A tryptophan at the end of an acidic loop was the landmark of this site on the target, an SMI1-KNR4 cell-wall protein from Thermoactinomycetaceae. The binder was a nanobody.

Target sequence: MSQEKILSMIQQYGNNRSFTGPVDDSRIKQIENMLEVTLPDDYKWFVRNFGHGGIAGVEILGIAKTEIPTCVKSTQTYREEGLPHSLVVIENCDEWVYCLDTSKLVNGECPVIDWDFLGNAGIQTYKNFYEFLSDRFSDAVENLYDDETNGSYDYL

Starting nanobody: QVQLQESGGGLVQPGGSLRLSCAASGFSVSNAGLSWVRQAPGEGREWVSSIYWRRGKTYYADSVKGRFTIARDNVKNTLYLLMDSLKSDDTAVYYCARANMKELTFSWGQGTQVTVSS

Predicted complex (target, then binder):
């Protein structure tokens, strides 16, 4: 799974407001320490280079300008609501969240699954973060048409 | 206010068919993730099927794959569950449901009874 597809979509559809920007590895280690998990390499690559953000209305949680990483804050919130300890929240889609399933980390890779308050988990499953992000960005870009330009979406 | 109202349940013989409806208000079904869940007497809730987002990706529990179809009608703002080849194990109250992860809430309707009896 190549970073090139993701970078191409970011170059074509992103702008200088799409992402909070690169972060040091010490901030990525902060996520792992606070959540007591080991993160997959592909998600760490994204956070290292982009921090937090996305294109076409997709917002990937990571490390923004706040002191607490956004993926940490969201994960801790849902842990209080029953999220299994090994899941790390990386996108909130209103009706569900997408999570890294770090309980299945093998060779620096783990699945991305959905989870919601109805008790549903893993209905949607992606092999790894690269496949998840590639699908999410591709779907979001294909859904741009009438009131949006082919461009970026501000963080909300 | 989000509201969901199920209908279309009833008594049917094994091998029969039913169409359940879920009228939605307070949001558009075209951009929502929506689920059907069911609950048999004395049992917990069982997820049946979901339809996600504008693309309308559909997902089914193994117990209903190939027999049930989830669909939505954006004009009527209504979710459907088309049930074919019904079995006695499908007997349950069926609910349509929507989570709101940002508000830490969820909504479901009153349910509609499906009874499959020989």
């Amino acid at each position: 799974m190549s970073q090139e597809k993701i970078l191409s979509m970011i170059q074509q559809y992103g702008n200088n407001r799409s992402f909070t920007g690169p972060v040091d590895d010490s901030r990525i280690k902060q996520i792992e320490n606070m959540l007591e998990v080991t993160l997959p390499d592909d998600y760490k690559w994204f956070v290292r280079n982009f921090g937090h953000g996305g294109i076409a209305g997709v917002e990937i949680l990571g490390i923004a300008k706040t002191e607490i990483p956004t993926c940490v804050k969201s994960t801790q919130t849902y842990r209080e609501e029953g999220l299994p300890h090994s899941l790390v929240v990386i996108e909130n889609c209103d009706e569900w969240v997408y999570c890294l399933d770090t309980s299945k980390l093998v060779n620096g890779e783990c699945p991305v699954i959905d989870w919601d308050f109805l008790g549903n988990a893993g209905i949607q499953t992606y092999k790894n973060f690269y496949e998840f992000l590639s699908d999410r960005f591709s779907d979001a870009v294909e859904n741009l048409y009438d009131d949006e330009t082919n461009g970026s979406y501000d963080y909300l | 206010q989000v509201q969901l109202q199920e209908s279309g349940g009833g008594l049917v013989q094994p091998g029969g068919s039913l169409r359940l409806s879920c009228a939605a208000s307070g949001f558009s079904v075209s951009n929502a993730g929506l689920s059907w869940v069911r609950q048999a007497p004395g049992e917990g809730r069982e997820w049946v099927s979901s339809i996600y987002w504008r693309r309308g990706k559909t997902y089914y529990a193994d117990s209903v794959k190939g027999r049930f179809t989830i669909a939505r009608d954006n004009v009527k703002n209504t979710l459907y569950l088309l049930m074919d080849s019904l079995k006695s194990d499908d007997t349950a109250v069926y609910y349509c449901a929507r989570a709101n992860m940002k508000e830490l809430t969820f909504s479901w309707g009153q349910g509609t009874q499906v009874t499959v009896s020989s």

Every structure here, and every verdict on whether binding rose, fell or held, came from computation rather than experiment. Residues are numbered sequentially along each chain, not by an antibody scheme.

That tryptophan, target W96, lay against both CDR2 and CDR3. CDR3 also met the target's Y78, F117 and L118, while CDR2 reached a helix carrying D135 and D139. Each variant was compared with its parent, the best design at that point.

## Variant 1: R54→Q and M101→W

Binder R54 in CDR2 only grazed target N143. M101 in CDR3 nestled among target Y78, D94 to V97 and W115 to F117, with backbone hydrogen bonds to Y78 and D94. Computed binding went down sharply. No reliable pose emerged, but an indole was probably too bulky for the methionine's niche.

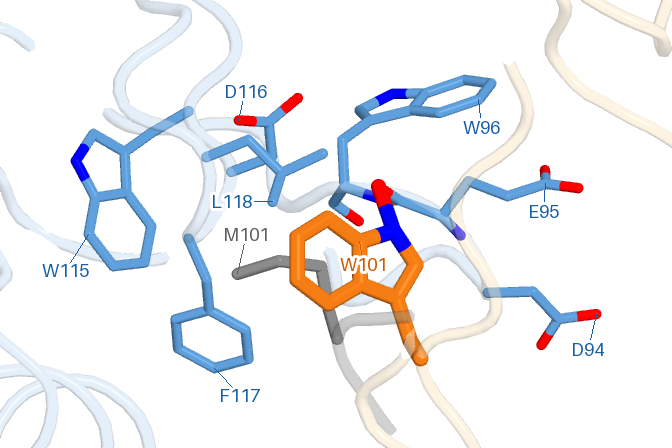
M101→W near target W96, W115 and F117, with the old side chain gray, the new one orange and target residues blue. In every panel, a dashed line is a polar contact in that particular model; only those that persist from model to model count as bonds in the text.

## Variant 2: R98→Y and L104→W

In CDR3, R98 formed a salt bridge with target E95, and L104 rested against target Y78, E81 and F117. The variant was far inferior by the score, and its placement was uncertain. Losing the charge pair, crowding the leucine's site, or both could have been responsible.

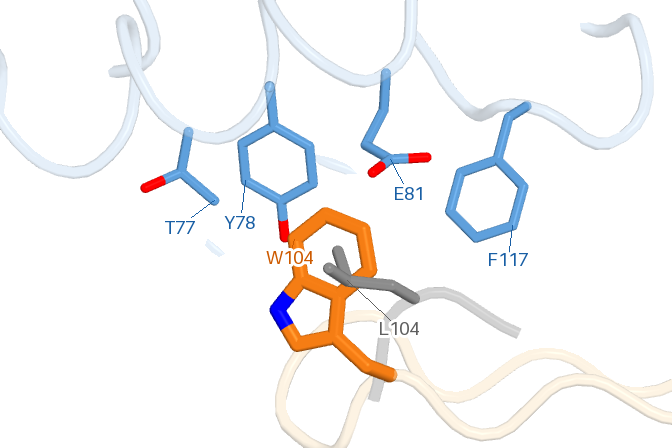
L104→W beside target T77, Y78, E81 and F117.

## Variant 3: R55→F and L104→W

The same replacement of L104 came with a mutation of CDR2's R55, the salt-bridge partner of target D139. This pair underperformed badly in silico, leaving no trustworthy contacts. The shared tryptophan looked suspect, although both variants carrying it also gave up an arginine facing an acid.

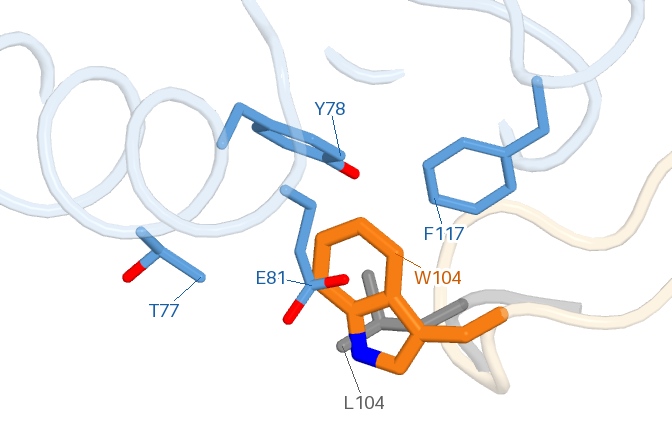
L104→W with target T77, Y78, E81 and F117 around it.

## Variant 4: G33→I and L104→I

G33 in CDR1 brushed target E95 and W96, while L104 leaned on the rings of target Y78 and F117. Computed binding fell, and the pose was unresolved. There may have been no room for a side chain at 33, or a β-branched residue may have fitted poorly at 104.

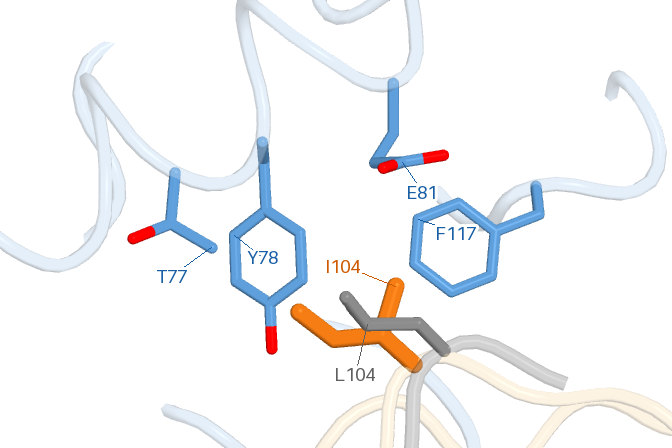
L104→I next to target T77, Y78, E81 and F117.

## Variant 5: K57→R and M101→L

K57 in CDR2 paired with target D135, and M101 sat between the target's W96 and F117 loops. The result was far inferior to the parent by the score, with no dependable structure. Since arginine kept the charge, the likelier cause was branched leucine failing to follow methionine's slender, flexible shape.

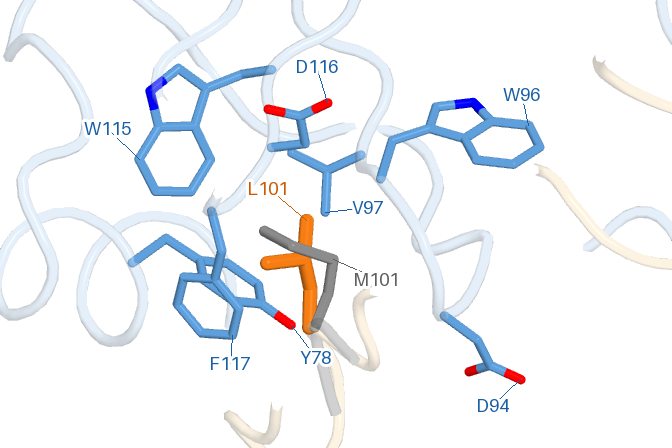
M101→L among target Y78, W96, V97, W115 and F117.

## Variant 6: R54→F and A99→W

Both original residues made only glancing contact, R54 with target N143 and CDR3's A99 with target D94, E95 and D116 to L118. Computed binding dropped steeply. The complex could not be modelled with confidence, but alanine's closeness to both target loops suggested little room for tryptophan.

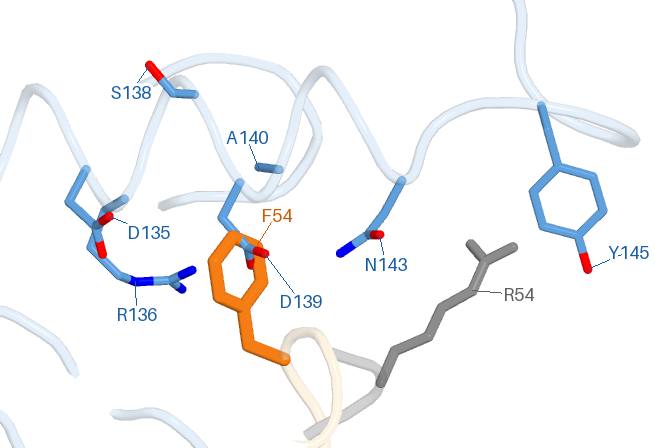
R54→F, with the variant laid onto the parent's pose, near target D135, R136, D139 and N143.

## Variant 7: T105→Y and F106→V

Late in CDR3, T105 skimmed target F117, and F106 pressed on F117 and L118. The variant underperformed in silico. With no settled pose, the contacts could not explain the loss or assign it to either mutation.

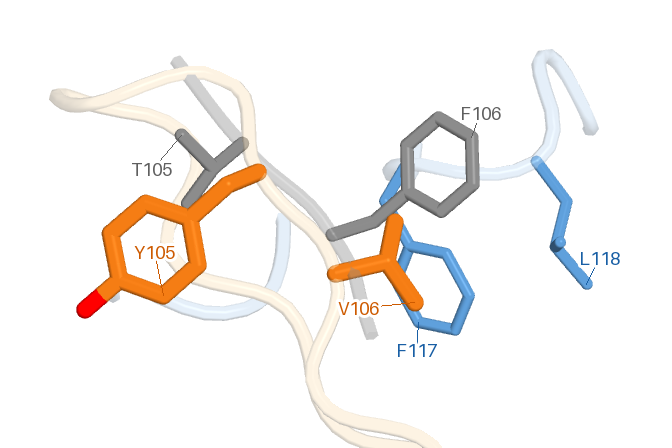
T105→Y and F106→V beside target F117 and L118.

## Variant 8: S35→E and M101→F

S35 in CDR1 lightly touched target L118 and N120, and M101 occupied its niche beside target W96. By the score, this design was much inferior. Its geometry was unclear, though a rigid ring at 101 and an added carboxylate facing an acidic target were both plausible liabilities.

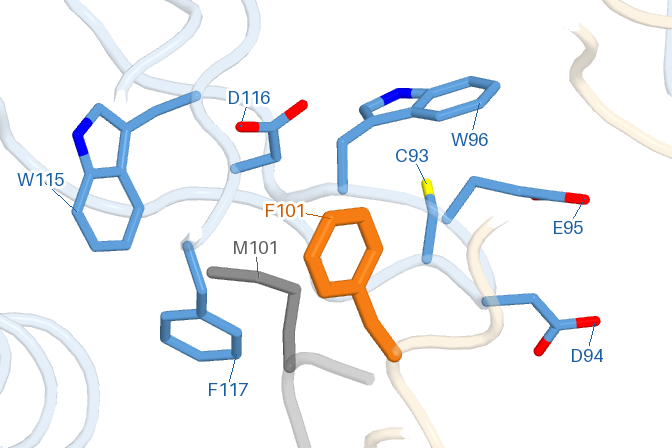
M101→F near target D94, W96, W115 and F117.

## Variant 9: N100→Y and M101→Y

Binder N100 lay at the fringe of target D94 and F117, both of which M101 contacted closely. The double tyrosine underperformed by a wide margin in silico. No convincing pose was found, but the result fitted the idea that position 101 lacked space for an aromatic ring.

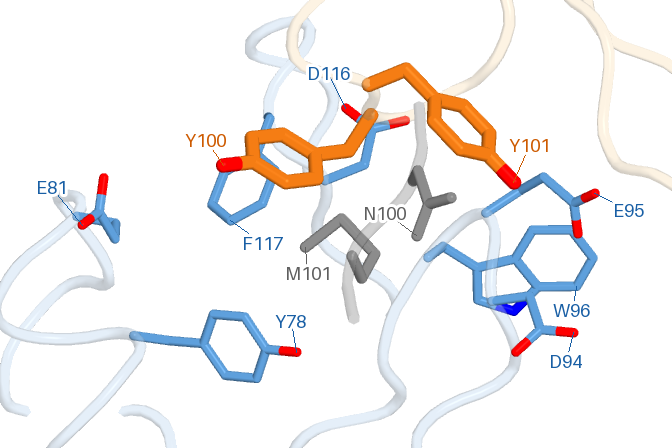
N100→Y and M101→Y, with the variant laid onto the parent's pose, near target Y78, D94, W96 and F117.

## Variant 10: Y52→I and M101→W

Y52 in CDR2 lay against target W96 and Q124 and hydrogen-bonded to D114, while M101 also touched W96. Computed binding went far down, with no credible complex to inspect. Isoleucine could not supply that hydrogen bond, which may have compounded crowding at 101.

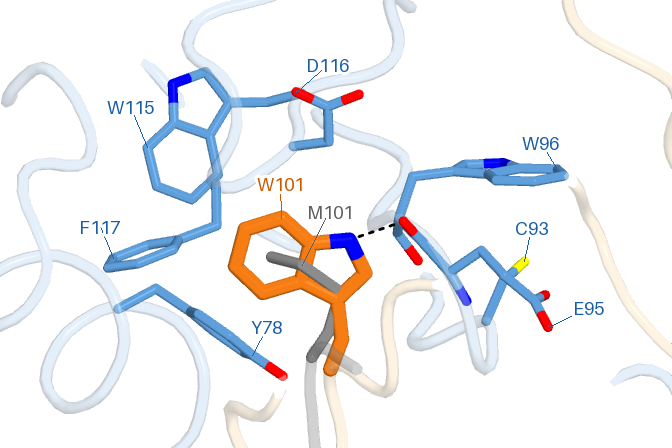
M101→W among target Y78, E95, W96, W115 and F117.

## Variant 11: Y52→R and M101→L

Arginine replaced the tyrosine bonded to target D114, and leucine replaced the methionine lodged beside target V97 and W115. The variant was inferior by the score, and its binding mode remained uncertain. Arginine could in principle pair with D114, so suspicion fell more on the leucine shared with variant 5.

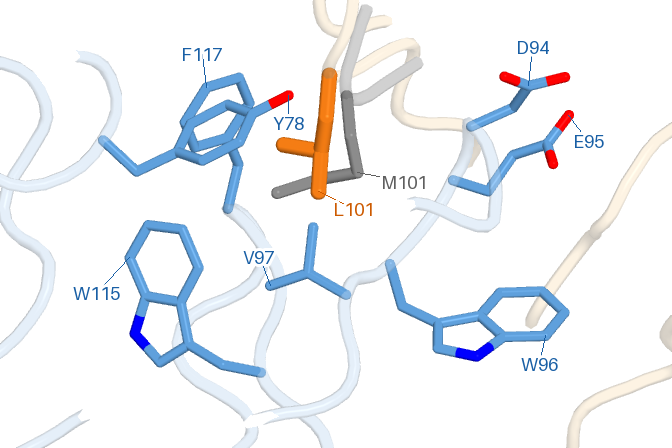
M101→L beside target Y78, W96, V97 and W115.

## Variant 12: S35→Y and R54→V

Binder S35 had only marginal contact with target L118 and N120, as did R54 with N143. Computed binding declined. No firm pose was available to explain why, although tyrosine may have been too large for the serine's place.

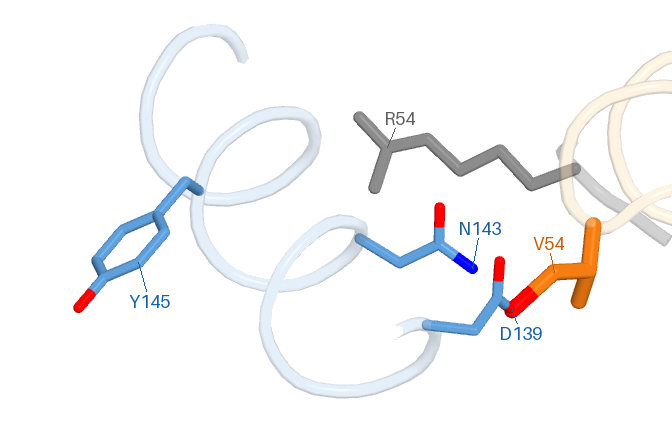
R54→V near target D139, N143 and Y145.

## Variant 13: R54→H and K57→R

In the parent, R54 just reached target N143, and K57 held a salt bridge to D135. This variant outperformed it in silico, and both mutations were carried forward.

H54 settled against target W96, R136 and D139, touched D135 as well, and hydrogen-bonded to Y126, D135 and D139. R57 kept the D135 bridge and added a hydrogen bond to Y126. Nearby, binder W53 gained a hydrogen bond to target E95, while R55 traded its D139 bridge for a bond to the D135 backbone. A compact ring able to donate and accept hydrogen bonds seemed well suited to this aromatic and acidic patch, but neither mutation was tested alone.

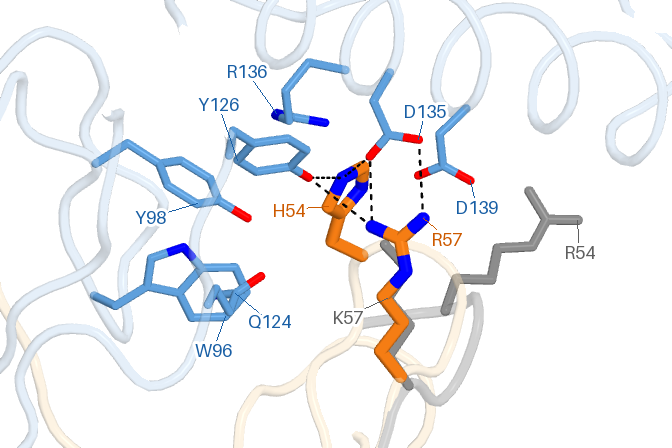
R54→H and K57→R, with the old binder laid onto the new pose, among target W96, Y126, D135, R136 and D139.

## Variant 14: Y52→R and N100→L

Binder Y52 now contacted target W96, I123 and Q124 as well as its hydrogen-bond partner D114, and N100 still skirted D94 and F117. Computed binding went up, making this the new parent.

R52 formed a salt bridge with D114 and stayed against W96 and I123, whereas L100 remained peripheral. Binder H54 gained a hydrogen bond to target Y98 but lost those to Y126 and D139. Binder Y59 also bonded to target Q124, and A99 met L118. The new charge pair may have helped, or leucine may have influenced the shape of CDR3. Arginine was at least tolerated at 52 in this background, which retained M101.

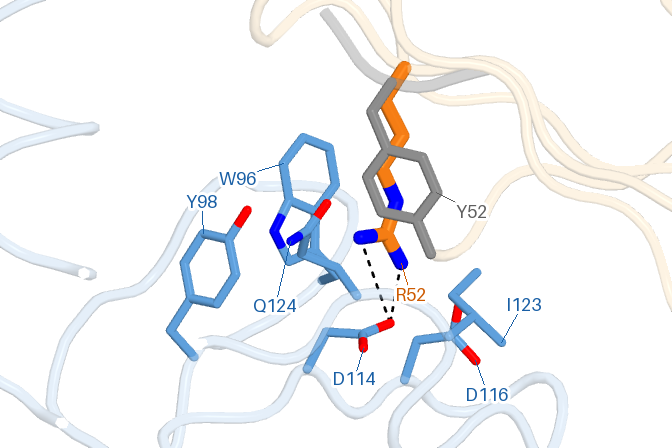
Y52→R beside target W96, D114, I123 and Q124.

## Variant 15: R52→Y and F106→V

Binder R52, bridged to target D114, reverted to tyrosine, and F106, by then resting on L118 alone, became valine. The pair was superior by the score and was kept.

Y52 recovered its hydrogen bond to D114 and its contact with Q124. V106 touched both target F117 and L118, and the binder's framework W108 reached L118, although the recent Y59 bond and A99 contact with L118 were lost. The smaller valine may have let this hydrophobic edge sit closer. It had also appeared in variant 7, so that loss probably reflected T105→Y or the different background.

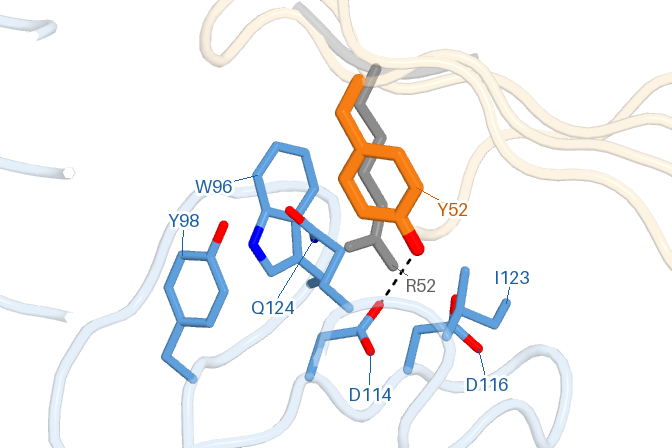
R52→Y near target W96, D114, I123 and Q124.

## Variant 16: H54→V and R57→H

Binder H54 lay against target W96, R136 and D139 and hydrogen-bonded to Y98, Y126 and D135. R57 engaged Y126 and D135. Computed binding went down, so the parent was retained.

V54 made no lasting contact, and H57 only brushed target D139. Binder W53 gained contact with target R136 but lost its bond to E95, and Y52 came away from I123. The likely cause was a dismantled polar network, since valine's side chain cannot hydrogen-bond and histidine is shorter than arginine and mostly neutral.

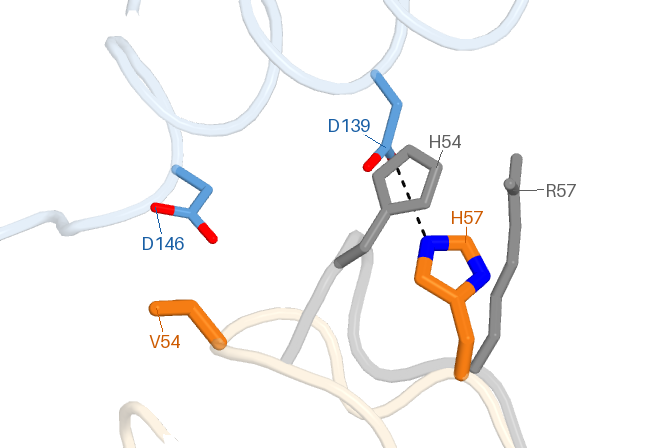
H54→V and R57→H, with the old binder laid onto the new pose, near target D139 and D146.

## What the predictions favored

Variant 15 was the best design, far superior to the start by the score and with a confidently modelled interface. It carried R54→H, K57→R, N100→L and F106→V.

Final nanobody: QVQLQESGGGLVQPGGSLRLSCAASGFSVSNAGLSWVRQAPGEGREWVSSIYWHRGRTYYADSVKGRFTIARDNVKNTLYLLMDSLKSDDTAVYYCARALMKELTVSWGQGTQVTVSS

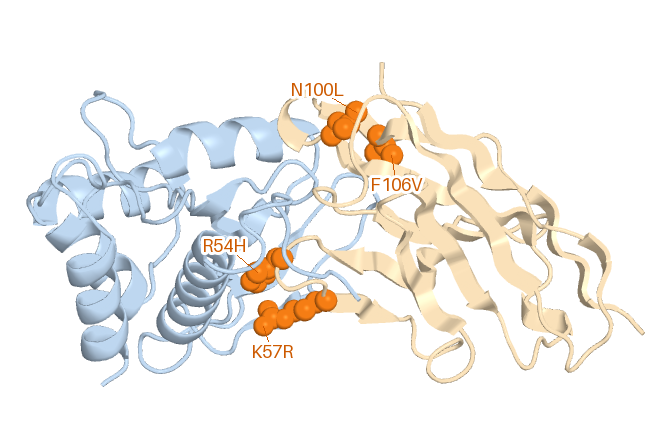
The whole final complex, with the target pale blue, the binder pale orange and side chains that differ from the start as orange spheres.

In CDR3, the predictions favored a flexible methionine at 101 between the target's W96 and F117 loops, and a leucine at 104 against Y78 and F117. Binder A97, V106 and framework W108 covered target L118, while R98 and K102 supplied positive charges for E95 and D94.

In CDR2, they favored a compact hydrogen-bonding ring at 54 and long cationic side chains facing the acidic helix, where R57 paired with target D135 and R55 ended up bridging D135 and E142. Position 52 accepted tyrosine or arginine, each able to lie against target W96 while bonding to D114. The binder's aromatic W53, Y59 and framework W47 extended the packing around target W96 and I123.

The changes to avoid were aromatics or leucine at 101, tryptophan or isoleucine at 104, larger residues at 33, 35, 99 or 105, and removal of the arginines at 55, 57 or 98. Every variant with one of these had lower computed binding. Because mutations always came in pairs, the warning was strongest for the repeatedly tested M101 and more tentative elsewhere.